Scientist: How does a nanobody grip a site where greasy strand residues and loop prolines lie beside acidic side chains? The target is a DUF4242 domain-containing protein from Hyphomicrobiales.

Its sequence: MASYYVVQSFTSGKSGTFPDTPIQAQSVDQARRLAQRLAAKKEMVIAFMRDGNPKTGDYGDPKLIFAYGKELPEELADMEKV

The starting nanobody: DVQLVESGGGLVQPGGSLRLSCVASGFTFSIYGMGWVRQAPGKGLEWVSDINLNGIIYYADSVKGRFAISRDNAKNTLYLQMNRLKPEDTAVYYCARHSFFRPGPSVDDITIAGQGTQVTVSS

Modelled complex:
Amino acid sequence: MASYYVVQSFTSGKSGTFPDTPIQAQSVDQARRLAQRLAAKKEMVIAFMRDGNPKTGDYGDPKLIFAYGKELPEELADMEKV
Amino acid sequence: DVQLVESGGGLVQPGGSLRLSCVASGFTFSIYGMGWVRQAPGKGLEWVSDINLNGIIYYADSVKGRFAISRDNAKNTLYLQMNRLKPEDTAVYYCARHSFFRPGPSVDDITIAGQGTQVTVSS
């Protein structure tokens, strides 16, 4: 069982909002700090964590670390926050 | 509200080709993964193909090498090119929006909002 920490940012372009390459962080605190820095210059930023077992492919529910932006996914409203 | 409108189905002979389209509205298309699922008569939903928000593509073994998924974020449109069609491909095909946090390919954690498009492969 391992914990995964992801920061997904999005850049505005001519045809809408596009995802950047996701960044894997090493902790909740690292993910939060990076996401906060990205929020100053990105259209949208979502940082989250989940526990998982890469050998079995079983992953727990994601937990929200940080979110910023106008058109956030609906799923964030009911997420557990850390 | 999420809206997904499938089109492009029809009747073809075995070995034929079809291209399905799905026009999306009511959400920011470019931040969600999208996919295709299908339902054969009297059967449950079967996962067919995914393209995630980062453009990574997955196929079910039964269609790999014959089907090609693609998306055009500027047109809010998802495509499925189906080649070398077999009678076993006969089904209603549904466009699906993935949950933002969906961990991998399946029929779980998806939204189906359209009526689907019928594909019939018959001699």
């Amino acid at each position: 069982m391992a914990s995964y920490y992801v920061v997904q940012s999005f850049t505005s372009g001519k045809s809408g909002t596009f995802p950047d390459t996701p960044i894997q962080a090493q902790s909740v605190d690292q993910a939060r700090r990076l996401a906060q820095r990205l929020a100053a210059k990105k259209e949208m930023v979502i940082a989250f964590m989940r526990d998982g077992n890469p050998k079995t492919g079983d992953y727990g529910d994601p937990k929200l670390i940080f979110a910023y932006g106008k058109e956030l996914p609906e799923e964030l409203a009911d997420m557990e926050k850390v | 509200d999420v809206q997904l409108v499938e089109s492009g189905g029809g009747l073809v002979q075995p070995g034929g080709s079809l291209r399905l389209s799905c026009v999306a509205s009511g959400f920011t298309f470019s931040i969600y993964g999208m996919g295709w699922v299908r339902q054969a008569p009297g059967k449950g939903l079967e996962w067919v193909s995914d393209i995630n928000l980062n453009g990574i593509i997955y196929y079910a073994d039964s269609v790999k090498g014959r089907f090609a998924i693609s998306r055009d974020n500027a047109k809010n449109t998802l495509y499925l090119q189906m080649n070398r069609l077999k009678p076993e491909d006969t089904a209603v095909y549904y466009c699906a929006r993935h949950s933002f946090f969906r961990p991998g390919p399946s029929v779980d954690d998806i939204t189906i909002a359209g009526q689907g498009t019928q594909v019939t492969v018959s001699s």

Colleague: It has to cover the nonpolar surface while giving polar groups partners. All structures and binding effects here are computed predictions, not measurements. Numbering is sequential along each chain, with no antibody scheme.

Scientist: What does F100->S do in the binder's CDR3?

Colleague: Predicted binding is weaker than at the start. F100 rests against target F10, I46 and P73, and its backbone hydrogen-bonds to E75. Serine yields no reliable pose, plausibly because it cannot cover that patch.

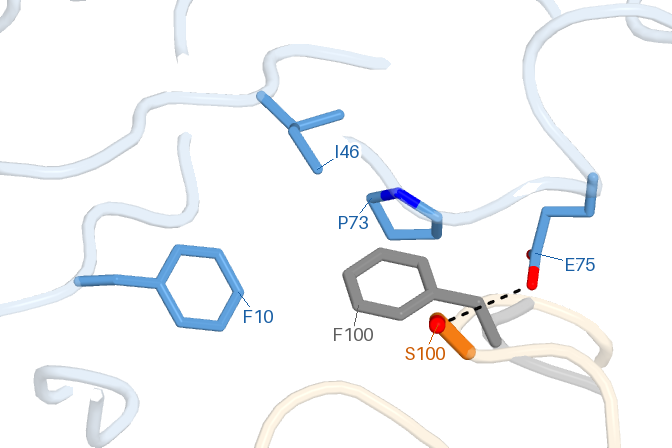
F100->S near target F10, I46, P73 and E75, with the old side chain gray, the new orange and target residues blue. Only one of the repeated predictions is pictured each time, with dashes for its possible hydrogen bonds; the discussion ignores those that don't recur across predictions.

Scientist: And Y32->N, in CDR1?

Colleague: It scores below the start. The tyrosine lies against target P73 and hydrogen-bonds to E74. Asparagine may be too short to do both, though its placement is uncertain.

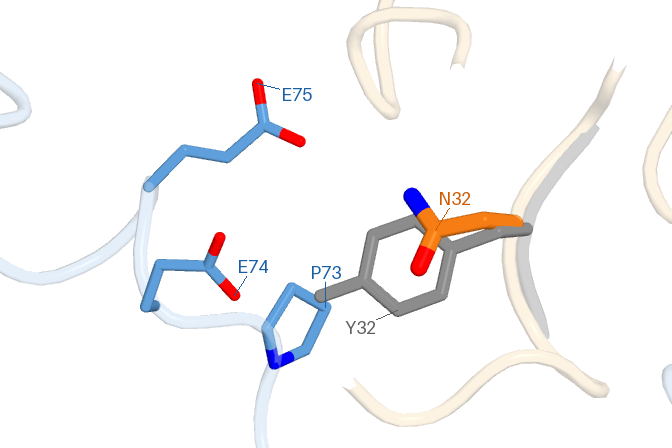
Y32->N beside target P73, E74 and E75.

Scientist: What about N54->Q, in CDR2?

Colleague: Predicted binding is about the same, so the start remains the incumbent. Asparagine only grazes target Q8, P19, D20 and P22. Glutamine hydrogen-bonds to Q8 and meets P22, but those contacts bring no clear benefit.

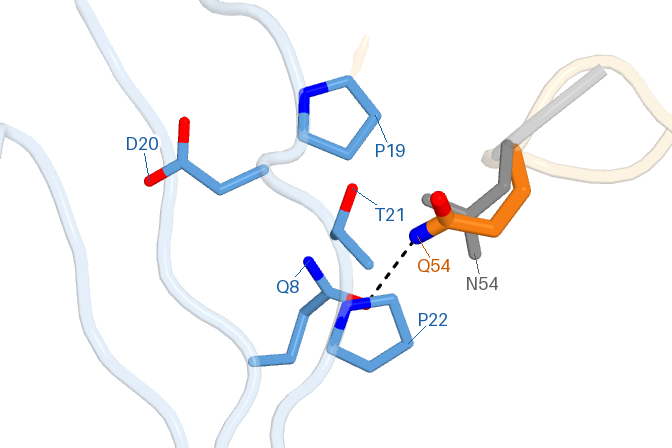
N54->Q with target Q8, P19, D20 and P22.

Scientist: Does I31->L matter in CDR1?

Colleague: The modelled interaction gets weaker. I31 nestles against target F10, M44 and P73, while leucine gives no dependable pose. Both are greasy, so branching probably matters.

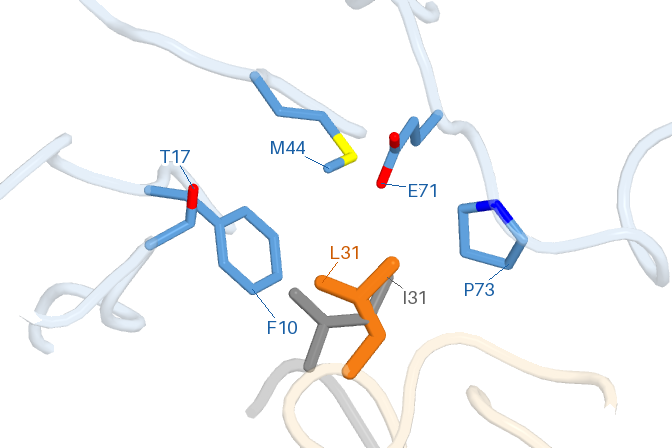
I31->L among target F10, M44 and P73.

Scientist: How does S99->P fare in CDR3?

Colleague: It is predicted to diminish binding. Serine hydrogen-bonds to target E75. Proline lacks that donor and restricts the backbone, either of which might explain why the complex becomes uncertain.

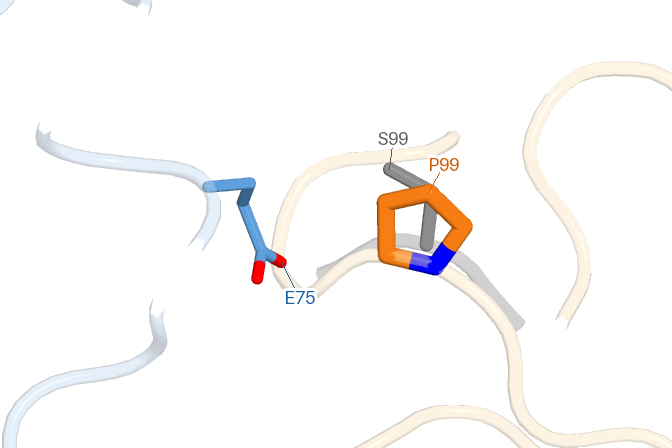
S99->P next to target E75.

Scientist: What happens with T28->H, in CDR1?

Colleague: Predicted binding is stronger, and this becomes the incumbent. Threonine hydrogen-bonds to target E71; histidine bonds to that residue's backbone and also leans against it, so the broader ring may help. Binder Y32 gains a bond to the backbone of target E74, and binder N54 settles against target P19. Meanwhile, binder F101 and P103 lose touch with target I46 and Y59, respectively.

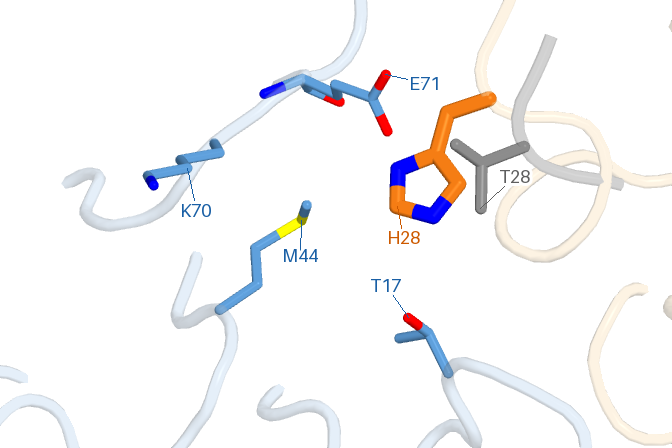
T28->H with target T17, M44, K70 and E71.

Scientist: With H28 carried forward, what about F100->N?

Colleague: It scores far below the incumbent, with no trustworthy pose. A small polar amide seems a poor substitute for a ring against target F10, I46 and P73.

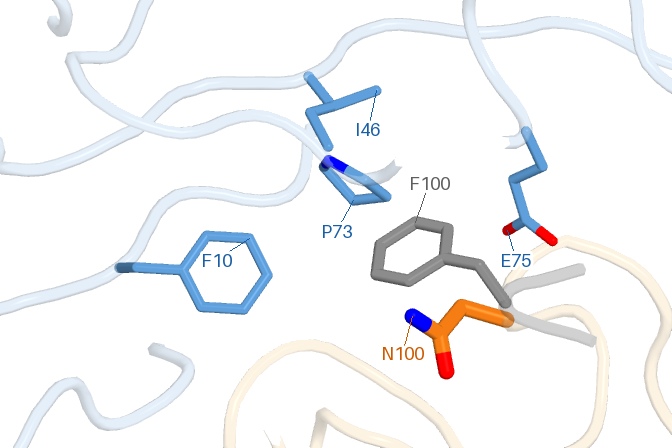
F100->N near target F10, I46, P73 and E75.

Scientist: And next door, F101->D?

Colleague: Predicted binding is much weaker. F101 touches target F48, P62, E75, L76 and M79, with a backbone hydrogen bond to R50. The aspartate variant cannot be placed reliably; it would presumably push negative charge into a largely greasy pocket beside a glutamate.

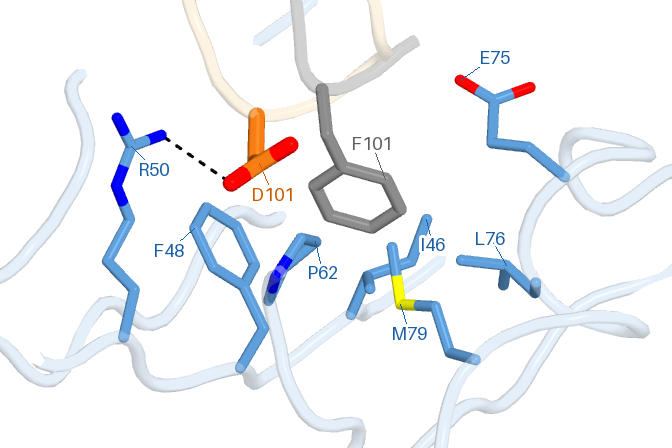
F101->D among target F48, R50, P62, E75, L76 and M79.

Scientist: What does N54->Y do?

Colleague: The modelled interaction gets much stronger, and Y54 joins H28 in the incumbent. Where asparagine rests only on target P19, tyrosine spans Q8, P19 and P22 and hydrogen-bonds to Q8. Aromatic rings pair well with prolines, which probably contributes. Binder H28 also gains a hydrogen bond to target T17, while binder I31 and Y32 pick up packing against target T17 and E75, respectively.

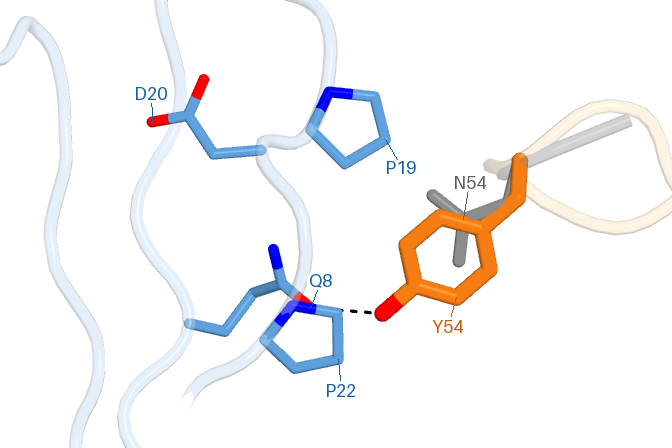
N54->Y beside target Q8, P19, D20 and P22.

Scientist: How does Y54->L compare?

Colleague: It scores far below the incumbent. Leucine still meets target P19 and P22 but loses Q8, and binder H28 loses its bond to target T17. Greasy contact with the prolines alone appears insufficient.

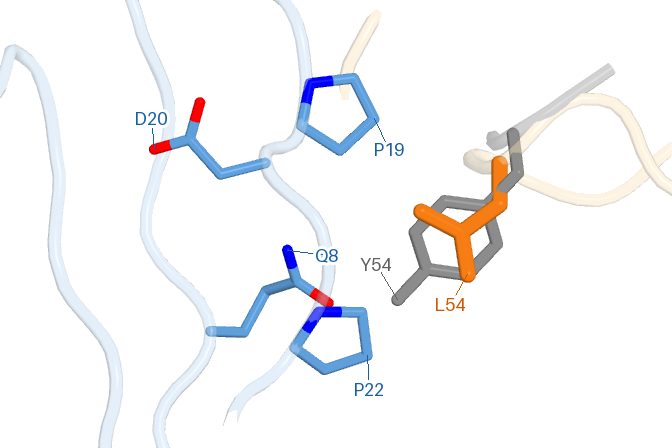
Y54->L beside target Q8, P19, D20 and P22.

Scientist: What comes of the F100->Y round?

Colleague: Predicted binding is essentially unchanged, and F100 stays. Tyrosine preserves the packing against target F10, I46 and P73 and the backbone bond to E75, suggesting that the ring is what counts. The H28 bond and I31 packing from the binder to target T17 disappear without evident cost.

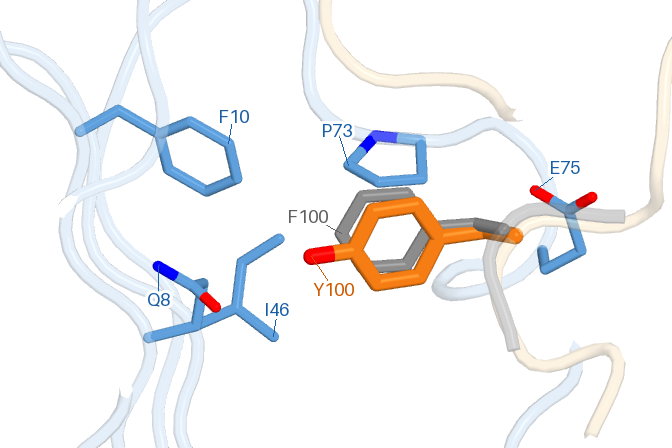
F100->Y with target Q8, F10, I46, P73 and E75.

Scientist: And F101->L?

Colleague: The modelled interaction gets much weaker. Leucine retains target F48, P62, M79 and the backbone bond to R50, but misses helical E75 and L76. It probably underfills the pocket. The same contacts with target T17 vanish as in the previous round, so they are an unlikely explanation.

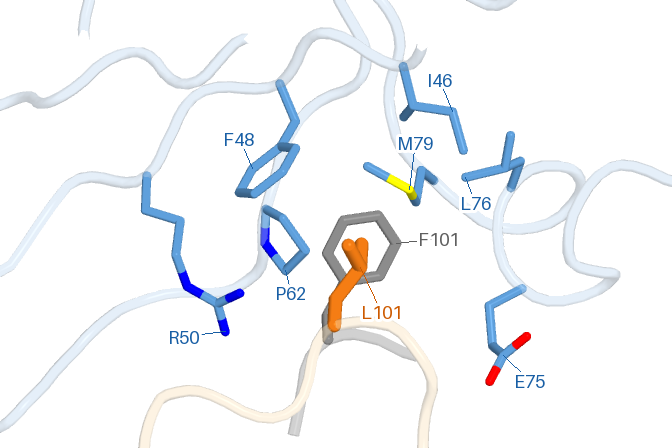
F101->L among target F48, P62, E75, L76 and M79.

Scientist: Back in CDR1, what about H28->S?

Colleague: Predicted binding is weaker. Histidine lies against target T17 and E71 and hydrogen-bonds to both. Serine just brushes E71, apparently too short to bridge them. Binder Y32 also loses its packing against target E75.

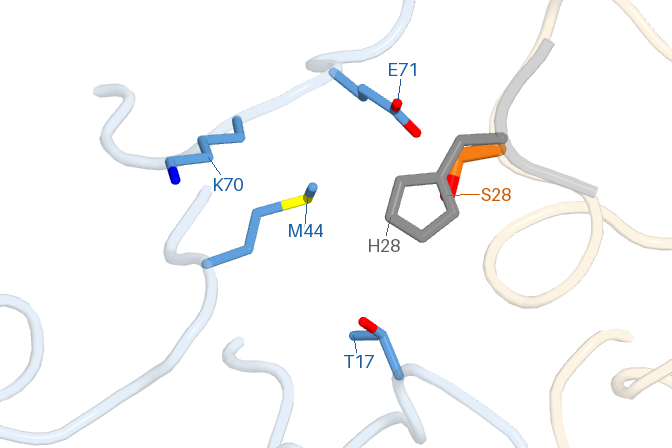
H28->S near target T17 and E71.

Scientist: How does F101->S fare?

Colleague: It is predicted to diminish binding sharply. Serine keeps target F48, P62 and the backbone bond to R50, but gives up E75, L76 and M79. Binder H28 and S30 lose their hydrogen bonds to the target too. Binder F100 gains target Q8 and F48, and binder P103 regains target Y59, evidently without compensating.

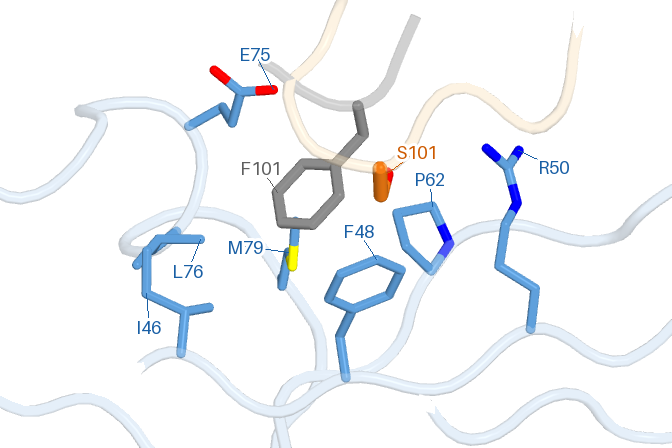
F101->S among target F48, P62, E75, L76 and M79.

Scientist: What does S30->M do in CDR1?

Colleague: It scores below the incumbent. Serine's hydrogen bond to the backbone of target T17 gives way to methionine packing, probably a poor trade for a polar backbone group. Binder H28 loses its bond to that threonine and binder I31 its packing there, although binder R102 gains a salt bridge to target D61.

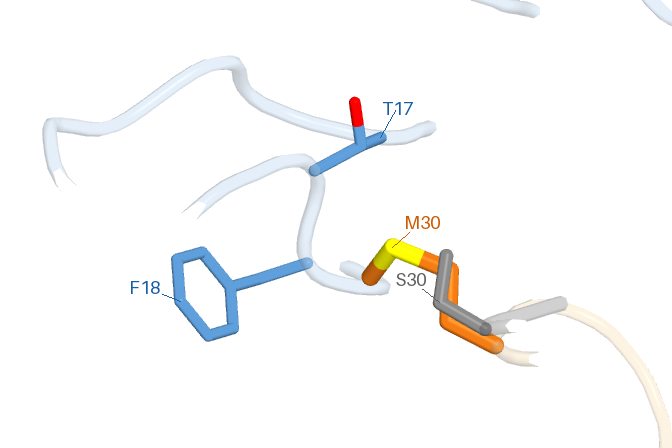
S30->M next to target T17 and F18.

Scientist: And F100->M?

Colleague: Predicted binding is far weaker. Methionine touches target F10, P73 and E75 and keeps the backbone bond, but loses I46. Binder F101 picks up target I46 and binder P103 target Y59, yet binder H28 and Y32 lose hydrogen bonds. A flexible chain may support the interface less well than a flat ring.

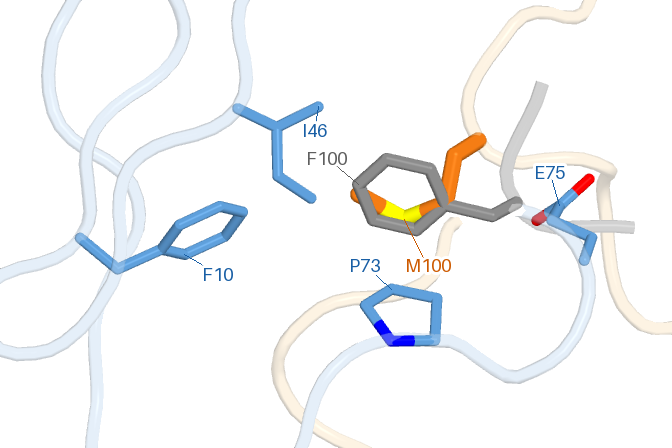
F100->M near target F10, I46, P73 and E75.

Scientist: What about F100->S, now with H28 and Y54 present?

Colleague: It scores far below the incumbent, again without a credible pose. Those additions apparently cannot replace a ring against target F10, I46 and P73.

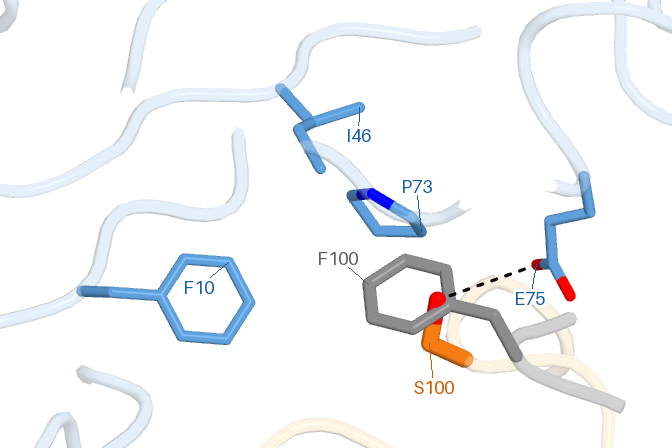
F100->S with target F10, I46, P73 and E75.

Scientist: And F101->V?

Colleague: The modelled interaction gets much weaker. Valine keeps only target P62 and M79, losing F48, E75, L76 and the backbone bond to R50. It seems too short for the pocket, and a new salt bridge from binder R102 to target D61 does not rescue it.

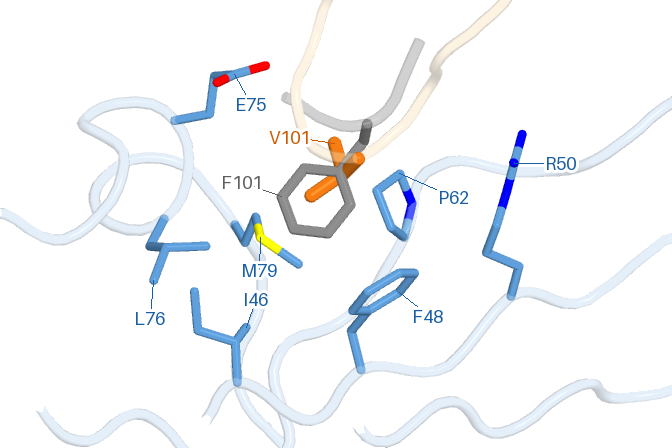
F101->V among target F48, R50, P62, E75, L76 and M79.

Scientist: Which design comes out best overall?

Colleague: The one carrying T28->H + N54->Y. Its predicted binding is far stronger than the start's, with moderate confidence in the modelled interface.

Its sequence: DVQLVESGGGLVQPGGSLRLSCVASGFHFSIYGMGWVRQAPGKGLEWVSDINLYGIIYYADSVKGRFAISRDNAKNTLYLQMNRLKPEDTAVYYCARHSFFRPGPSVDDITIAGQGTQVTVSS

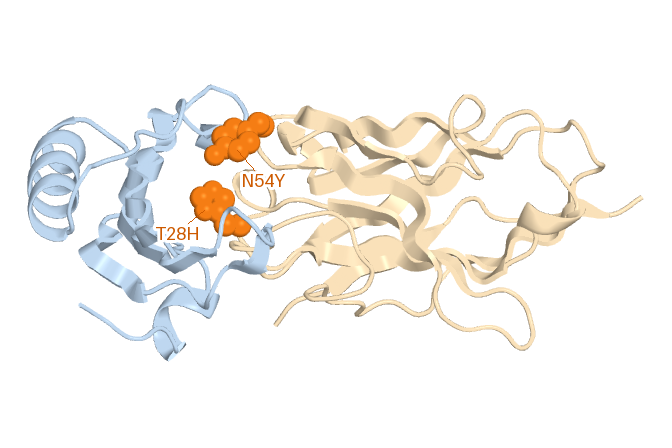
The whole final complex, with the target pale blue, the binder pale orange and the T28->H + N54->Y side chains as orange spheres.

Scientist: So what does this target want from a binder?

Colleague: The predictions favor aromatic rings in CDR3: phenylalanine or tyrosine at binder position 100, against target F10, I46 and P73, and phenylalanine at 101, reaching from target F48 to E75 and L76. At binder position 54 they favor tyrosine, covering the target's prolines while bonding to its Q8, and at 28 histidine, bridging target T17 and E71.

Around these, they favor keeping the binder's hydrogen-bonding S30, branched I31 and aromatic Y32. Binder L53 rests on target F10 and P19, and binder R97 pairs with target E74, though no edit tests either. They argue against proline at binder position 99, methionine at 30, leucine at 31 or 54, and small, charged or merely greasy replacements for the CDR3 rings.